Researcher: The target is the C-terminal sensor domain of a DeoR-like transcriptional repressor from Streptomyces, and the binder is a 69-residue minibinder.
Target sequence: MPPDEGTARLERRTFDRVFLGADGVTAEDGICEADIRQTRLKELMTRRSDRVYLLVHAAKIGRRPFHAWAPMPPKWTLVTDDSATDADLDPFRAKGIDVVVTDENGDDISGRRS
Starting binder, the first parent sequence: QLSWREQLRRAFSGAAGSPGARSMRAFALRVARDAAEEERRRRRPRPIRVYPVSSSDDDSIVVAIRFPR

Here is the predicted structure of the unmutated complex.
Amino acid sequence: MPPDEGTARLERRTFDRVFLGADGVTAEDGICEADIRQTRLKELMTRRSDRVYLLVHAAKIGRRPFHAWAPMPPKWTLVTDDSATDADLDPFRAKGIDVVVTDENGDDISGRRS
Amino acid sequence: QLSWREQLRRAFSGAAGSPGARSMRAFALRVARDAAEEERRRRRPRPIRVYPVSSSDDDSIVVAIRFPR
Repeated sequence: MPPDEGTARLERRTFDRVFLGADGVTAEDGICEADIRQTRLKELMTRRSDRVYLLVHAAKIGRRPFHAWAPMPPKWTLVTDDSATDADLDPFRAKGIDVVVTDENGDDISGRRS
Repeated sequence: QLSWREQLRRAFSGAAGSPGARSMRAFALRVARDAAEEERRRRRPRPIRVYPVSSSDDDSIVVAIRFPR
């Protein structure tokens, strides 16, 4: 029985939807993780997915807590909580990244305008 | 042998304590359920595979959904 370790099986698959978290995210650099193996896995999965959603708390937006990074695909959706500000989110919007801000019920309120 | 509904619920019900984490997970679970429900309503629905990756106890959620042919 050969072991199927880590990312080997997932590397060969395409996905319809992928939902992931991260330790930090910037519009320029993508996602940041403490563990470089996590960055490799997430890059491979997101590259092979029809729809990609990143779930990060507002406090992690614009943060660089570690040194391991993975780029995101050209199109994806940033999902965050309602403590995120336009200053946090505008760099992502400028790159054409979809932004969802959730209220306490998980409803998308990102359609608000200033 | 968990149903895909139970697999999604468990994958998104991690130990996140903040209200923001709960709100984001609720949204994501709804998106995931909607995609799976849409697939189930097709004339010839494909199987639904849920991949909750790694339980290393970090807060990194990785959930993938696949409709294999």
Nobody has measured binding here; the structures and the effects alike are computed by a structure prediction model.

Researcher: Report the expected binding outcome of S23A/I61V/R66Q relative to the parent sequence. These sit on helix 2, in a loop and on strand 2.

Modeller: Likely impaired, so the parent sequence stays. Ser23 hydrogen-bonds to the target's Thr102 and packs against its Glu104; Ala23 keeps only the packing. Val61 retains the backbone pairing with the target's Gly21, and Gln66 still reaches the backbone of Thr14 and packs on Phe15. The lost Ser23 hydrogen bond is the clearest candidate cause, since alanine has no polar group to replace it.

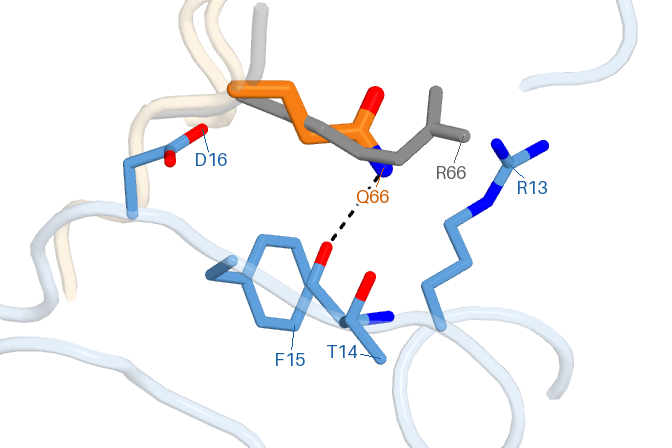
R66Q with the target's Arg13, Thr14, Phe15 and Asp16; the old side chain is gray, the new one orange and the target blue. Only one of the repeated predictions is pictured each time, with dashes for its possible hydrogen bonds; only those that persist from model to model count as bonds in the text.

Researcher: Does A21Y/I65M/F67Q strengthen the binding of the binder to the target? That is helix 2, strand 2 and the loop after it.

Modeller: No, predicted binding gets weaker, and the parent sequence stands. Tyr21 gains packing on the target's His57 and a hydrogen bond to Lys60, where Ala21 made only slight contact. At the other end, Met65 keeps its backbone bonds to Asp16 and Arg17 but loses packing on Arg17. Gln67 gives up Phe67's backbone hydrogen bond to Asp16 and most of its packing there. The new tyrosine contacts probably don't repay those losses.

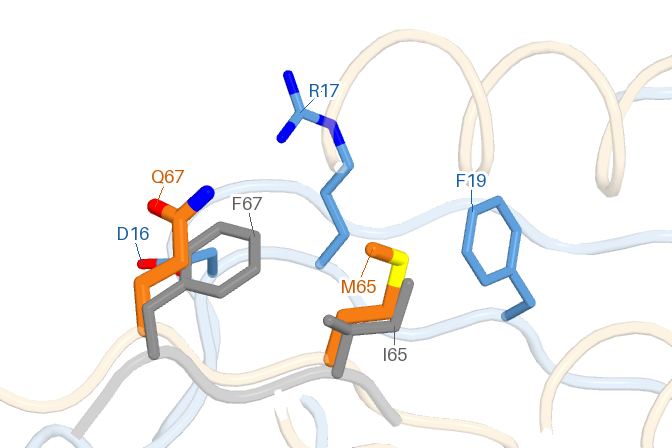
I65M and F67Q beside the target's Asp16, Arg17 and Phe19.

Researcher: Does I61Y/I65E leave the binding affinity of the binder intact?

Modeller: No, affinity is predicted to drop; the parent sequence is kept. Tyr61, in the loop, packs on the target's Leu20 and Gly21 but loses Ile61's backbone pairing with Gly21. On strand 2, Ile65 pairs with Asp16 and Arg17 and packs on Arg17, while Glu65 only grazes Phe15 and Asp16. A negative glutamate beside the target's negative Asp16 is likely a poor match.

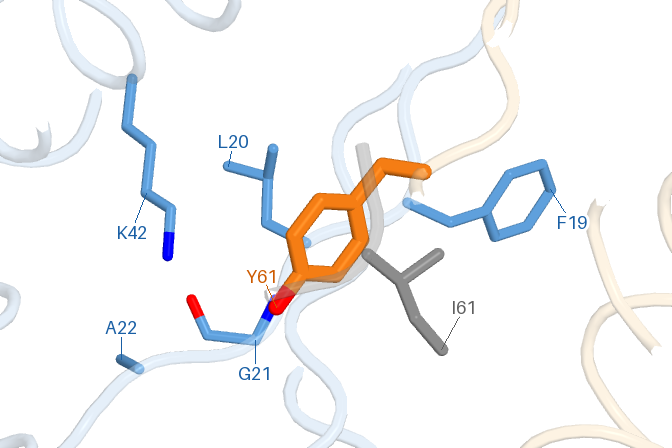
I61Y near the target's Phe19, Leu20, Gly21, Ala22 and Lys42, with the old binder laid onto the new pose.

Researcher: Give me a call on R25Q/A26R/S60A: keep, cut, or indifferent? Two are on helix 2, the third in a loop.

Modeller: Cut; binding is predicted to worsen. Arg25 has only a faint contact with the target's Leu55, and Gln25 has none that lasts. Arg26 gains a hydrogen bond to the backbone of Glu104 and packing on Asn105. Ala60, like Ser60, stays at the margin. Elsewhere, Ala28 loses Leu55 and Ala32 loses Phe19, which may be the cost, though the contacts don't settle it.

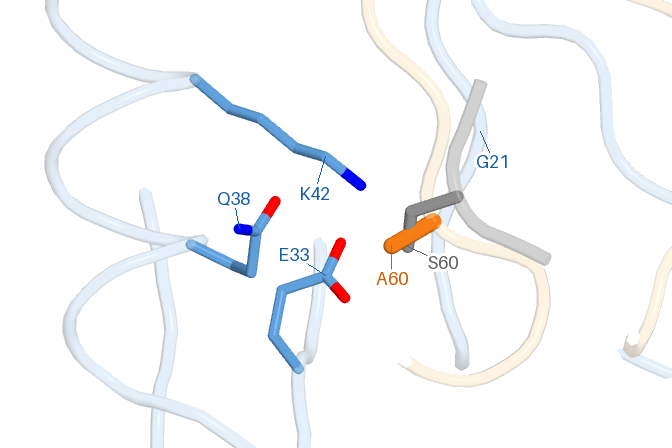
S60A with the target's Gly21, Glu33, Gln38 and Lys42.

Researcher: Report the expected binding outcome of R30E/A32W/I65Y relative to the parent sequence.

Modeller: Likely much impaired; the parent sequence remains. On helix 2, Arg30 forms a salt bridge with the target's Asp107 and bonds to the backbone of Gly106, while Ala32 packs on Phe19. Ile65 supplies the strand pairing with Asp16 and Arg17. The model finds no dependable docked arrangement for the variant, so its new contacts can't be read. Reversing the charge opposite Asp107 is a plausible contributor.

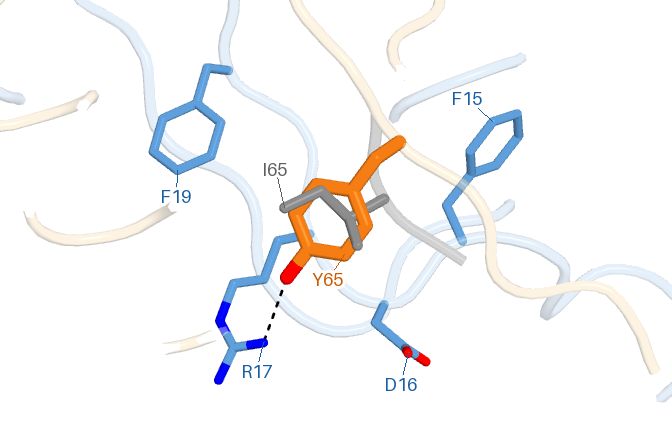
I65Y and the target's Phe15, Asp16, Arg17 and Phe19.

Researcher: Does F12Y/F27I/R30E strengthen the binding of the binder to the target? F12Y is on helix 1, the others on helix 2.

Modeller: No, predicted binding gets far weaker, and the parent sequence holds. Phe12 packs on the target's Phe19, and Phe27 covers Val79, Val100, Thr102 and Gly106. Again the docking is too uncertain to show what replaces them. R30E sets a negative charge facing Asp107 once more, a likely problem, but the three mutations can't be separated.

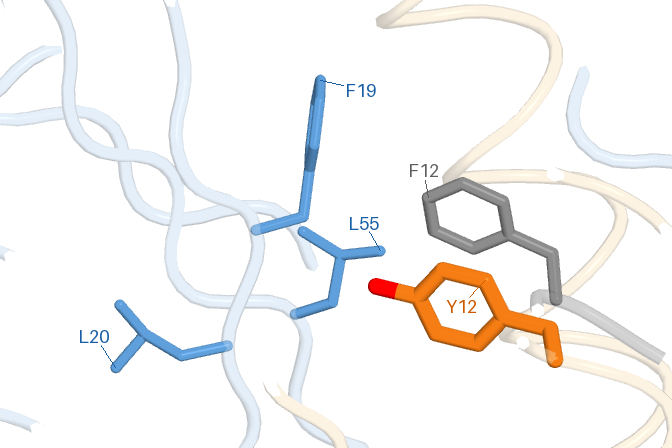
F12Y with the target's Phe19, Leu20 and Leu55.

Researcher: Does M24D/A28Q/R66F leave the binding affinity of the binder intact?

Modeller: No, affinity is predicted to drop sharply; the parent sequence stays. Met24 on helix 2 packs on the target's Leu55, Val56, His57, Val79 and Thr80, and Ala28 fits against Phe19 and Leu55. Arg66 on strand 2 bonds to the backbone of Thr14. No trustworthy pose emerges for the variant. A charged aspartate is probably unwelcome among those largely greasy residues.

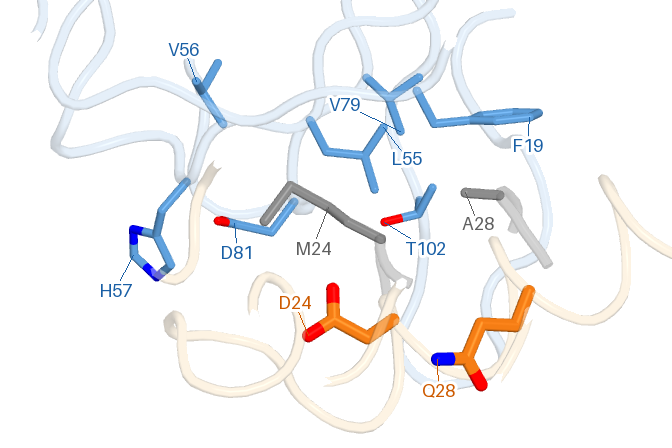
M24D and A28Q laid onto the earlier pose, with the target's Phe19, Leu55, Val56, His57, Val79, Asp81 and Thr102.

Researcher: Give me a call on M24Y/F27Y: keep, cut, or indifferent?

Modeller: Indifferent; predicted binding is about flat, so the parent sequence is unchanged. Tyr24 keeps all of Met24's packing and adds Asp81, plus a hydrogen bond to the backbone of His57 and one from its own backbone to Thr102. Tyr27 keeps Phe27's contacts with Val79, Val100, Thr102 and Gly106. Large aromatic side chains seem able to cover this surface, though the extra bonds bring no predicted gain.

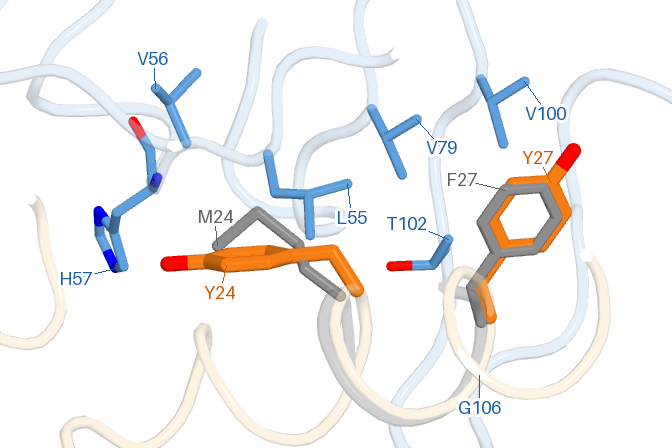
M24Y and F27Y with the target's Leu55, Val56, His57, Val79, Val100, Thr102 and Gly106.

Researcher: Report the expected binding outcome of S54D/D59S relative to the parent sequence. One is on strand 1, the other in the loop before strand 2.

Modeller: Likely much improved, so both mutations carry forward into a new parent sequence. Neither original residue holds a steady contact. Asp54 merely brushes the target's Gln38, but Ser59 pairs backbone to backbone with Ala22, hydrogen-bonds to Asp23 and packs on it, and bonds through its backbone to Lys42. Removing a negative charge near Asp23 likely helps, although the two mutations were not tested apart.

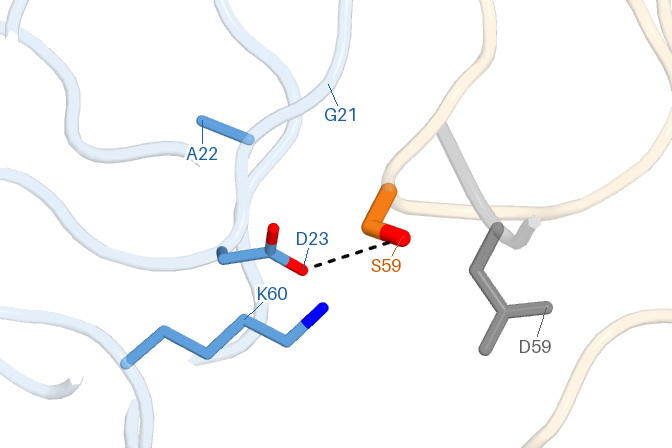
D59S beside the target's Gly21, Ala22, Asp23 and Lys60.

Researcher: With Asp54 and Ser59 now in the parent sequence, does M24L/F27Q/V62Y strengthen the binding of the binder to the target?

Modeller: No, predicted binding gets far weaker; the parent sequence stays. Leu24 holds only the target's Val56 and His57, losing Leu55, Val79 and Thr80. Gln27 loses Val79, Val100 and Asp108. On strand 2, Tyr62 leaves Lys42 and Met45 but gains backbone pairing with Phe19 and packing on Phe19, Leu20, Gly21 and Leu55. The likely cost is lost hydrophobic cover on helix 2.

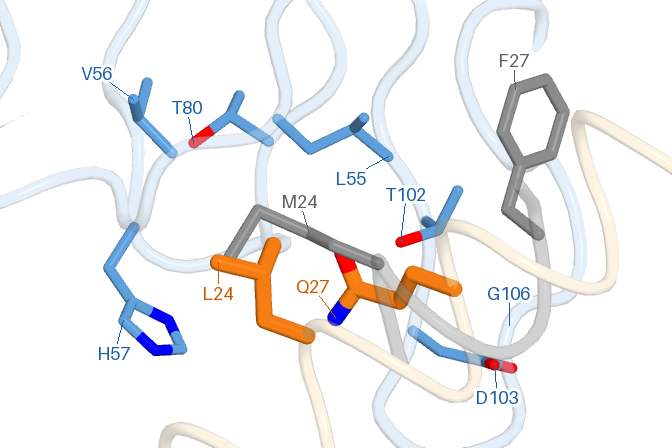
M24L and F27Q with the target's Leu55, Val56, His57, Thr80, Thr102, Asp103 and Gly106.

Researcher: Does S23T/A32G/R66Y leave the binding affinity of the binder intact?

Modeller: Yes, affinity is predicted to be about intact, and the parent sequence is retained. Thr23 loses the hydrogen bond to the target's Thr102, Gly32 loses Phe19, and Met24 lets go of Val56, His57 and Val79. In return, Tyr66 swaps Arg13 for Phe15, Phe12 reaches Leu55 and Phe27 reaches Tyr53. These gains may offset the losses, but the contacts alone can't prove it.

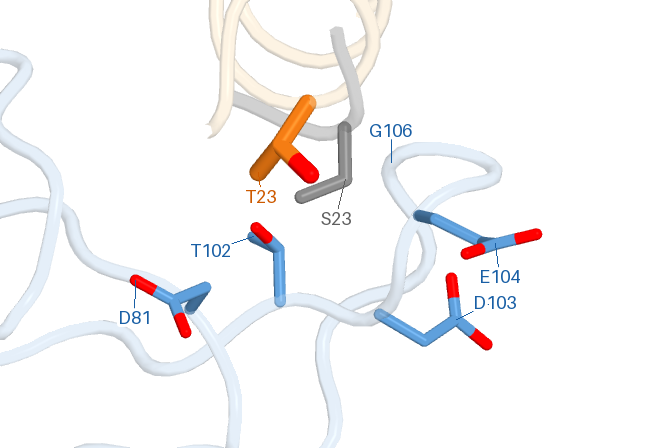
S23T near the target's Asp81, Thr102, Asp103, Glu104 and Gly106.

Researcher: Give me a call on M24Q/S59F/V63F: keep, cut, or indifferent?

Modeller: Cut; binding is predicted to worsen greatly. Gln24 bonds to the backbone of the target's Val56 but packs only on Val79 and Thr80. Phe59 has no steady contact, so Ser59's bonds to Ala22, Asp23 and Lys42 all go. Phe63 on strand 2 keeps its backbone pairing with Phe19, yet neighbouring Ile61 loses its own with Gly21. Phenylalanine's side chain can't replace serine's hydrogen bond, a likely part of the loss.

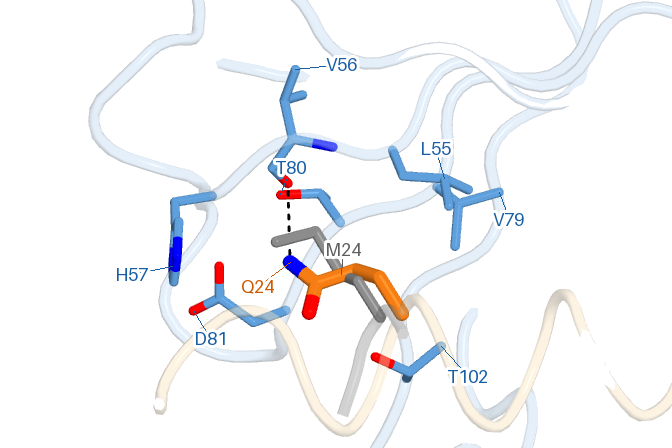
M24Q with the target's Leu55, Val56, His57, Val79, Thr80, Asp81 and Thr102.

Researcher: Report the expected binding outcome of V62Q/R66N relative to the parent sequence, both on strand 2.

Modeller: Likely impaired; the parent sequence stands. Gln62 gains a hydrogen bond to the target's Gln38 and packing on Leu20, but gives up Met45. Asn66 makes only glancing contacts from Arg13 to Asp16. Meanwhile Ser59 loses its bonds to Asp23 and Lys42, perhaps the greater cost. Why the loop responds this way isn't clear from the contacts.

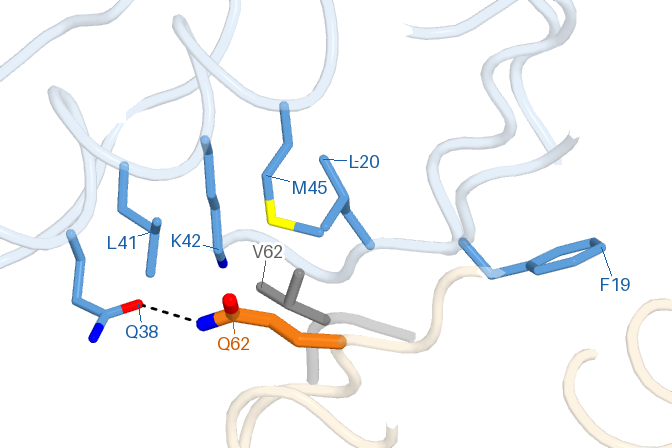
V62Q with the target's Phe19, Leu20, Gln38, Leu41, Lys42 and Met45.

Researcher: Does M24K/I61Y/V63Y strengthen the binding of the binder to the target?

Modeller: No, predicted binding gets far weaker, and the parent sequence is kept. Lys24 gains a salt bridge with the target's Asp81 and loses only His57. Tyr61 and Tyr63 both keep their backbone pairings, with Gly21 and Phe19, though Ala35 on helix 2 loses Arg17. Those contacts don't account for so large a drop; burying lysine's charge among hydrophobic residues may contribute.

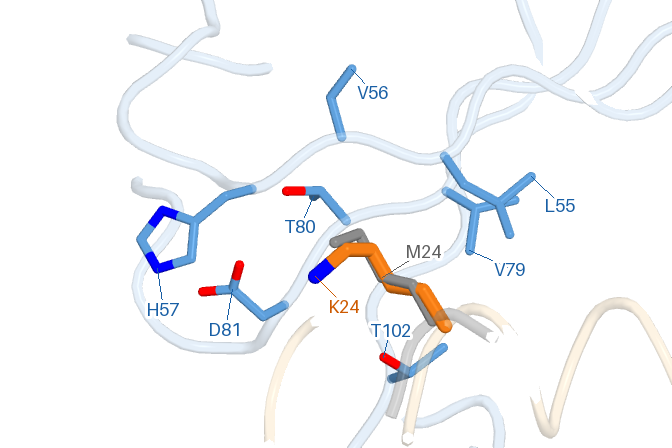
M24K with the target's Leu55, Val56, His57, Val79, Thr80, Asp81 and Thr102.

Researcher: Does F27Y/R30E/Y51F leave the binding affinity of the binder intact? Y51F is on strand 1.

Modeller: No, affinity is predicted to drop; the parent sequence remains. Tyr27 still covers the target's Val79, Val100 and Thr102 but loses Gly106 and Asp108. Phe51 packs on Phe15 just as Tyr51 does. Glu30 has no steady contact, replacing an arginine that bridges to Asp107 and bonds to the backbone of Asn105 and Gly106. That lost charge pairing is the likeliest cause.

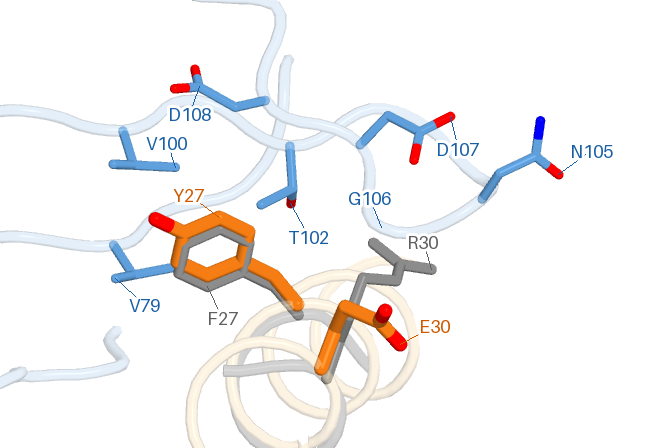
F27Y and R30E with the target's Val79, Val100, Thr102, Asn105, Gly106, Asp107 and Asp108.

Researcher: Give me a call on S59N/I61P: keep, cut, or indifferent?

Modeller: Cut; binding is predicted to worsen greatly. Asn59 just skims the target's Lys60, losing Ser59's bonds to Ala22, Asp23 and Lys42. Pro61 keeps the backbone bond to Gly21 but not the packing on Leu20. New hydrogen bonds from Asp54 to Gln38 and Ser60 to Glu33 don't appear to compensate. Asparagine is polar too, so its larger size may be what fits poorly.

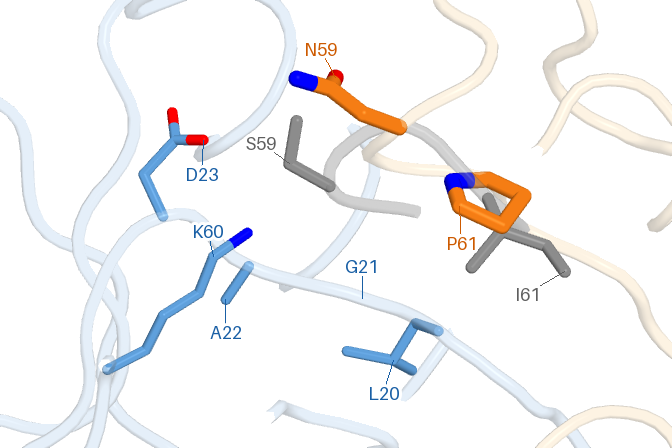
S59N and I61P with the target's Leu20, Gly21, Ala22, Asp23 and Lys60.

Researcher: Report the expected binding outcome of I65L/F67E relative to the parent sequence.

Modeller: Likely much impaired, so the parent sequence stays. Leu65 keeps the backbone bonds to the target's Asp16 and Arg17 but loses packing on Arg17. Glu67 loses both the backbone bond to Asp16 and Phe67's packing there, touching Arg13 and Thr14 only lightly. Losing the aromatic ring probably matters, though I65L may share the blame.

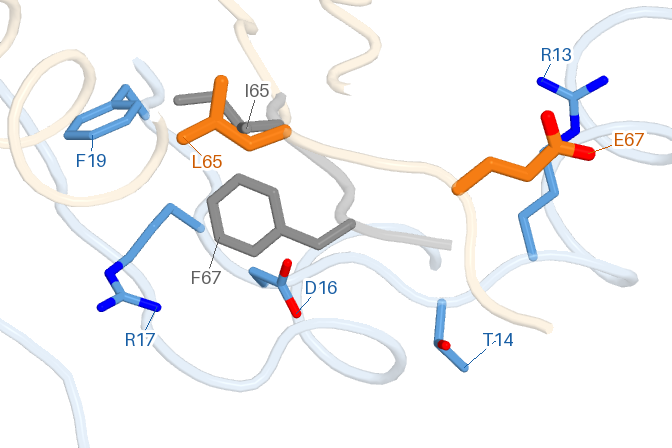
I65L and F67E with the target's Arg13, Thr14, Asp16, Arg17 and Phe19.

Researcher: Does F27H/I61L/V63I strengthen the binding of the binder to the target?

Modeller: Yes, it is predicted to strengthen binding, and all three mutations join the parent sequence. His27 keeps packing on the target's Val79, Val100, Thr102 and Gly106, loses Asp108, and adds a hydrogen bond to the backbone of Gly106. Leu61 and Ile63 preserve their predecessors' contacts. Nearby, Val62 gains Leu20 and Ala64 gains Val18. Histidine's mix of ring and polar groups plausibly suits this spot, but no variant isolates it.

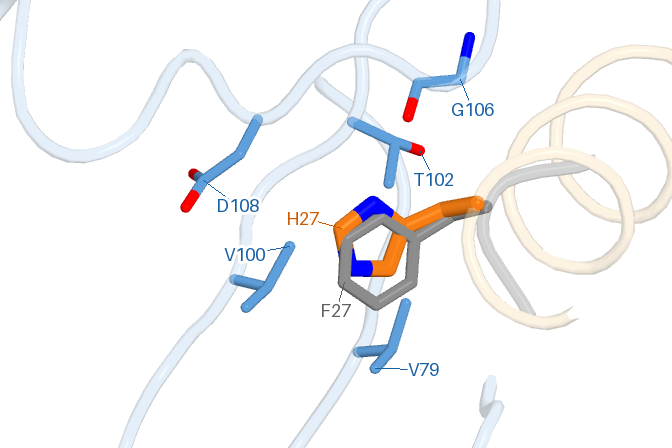
F27H with the target's Val79, Val100, Thr102, Gly106 and Asp108.

Researcher: Which sequence ends up best, and what does this target want from a binder?

Modeller: The best is the latest parent sequence, with F27H/S54D/D59S/I61L/V63I relative to the start. Its binding is predicted to be far better than the starting binder's.
Final binder: QLSWREQLRRAFSGAAGSPGARSMRAHALRVARDAAEEERRRRRPRPIRVYPVDSSDDSSLVIAIRFPR

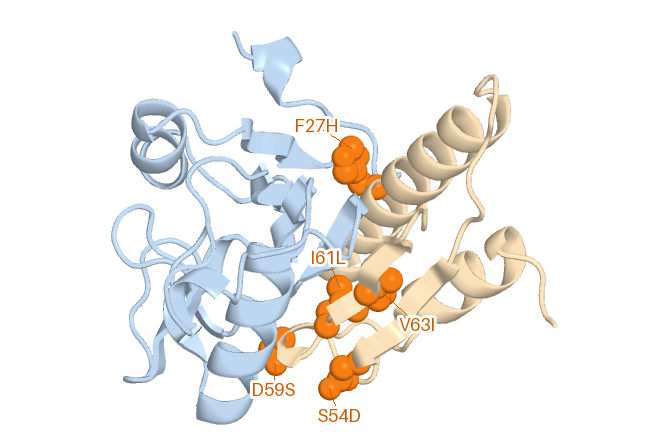
The whole final complex, with the target pale blue, the binder pale orange and the side chains that differ from the start as orange spheres.

Modeller: On helix 2, the predictions favor a large, uncharged side chain at 24, where methionine stays and only tyrosine appears without a predicted loss. Position 27 favors a ring that can also be polar, and 30 favors arginine facing the target's Asp107; every variant with R30E falls. In the loop, 59 favors small, polar serine. Leucine at 61 and isoleucine at 63 appear in the final gain, and 62 seems best left as valine. At the edge, isoleucine at 65 and phenylalanine at 67 look worth keeping, since every variant changing them is predicted to be worse. Position 66 may be more tolerant. Avoid charge at 24, negative charge at 30 and bulk at 59. Because mutations always came in groups, these remain leanings, not proven single effects.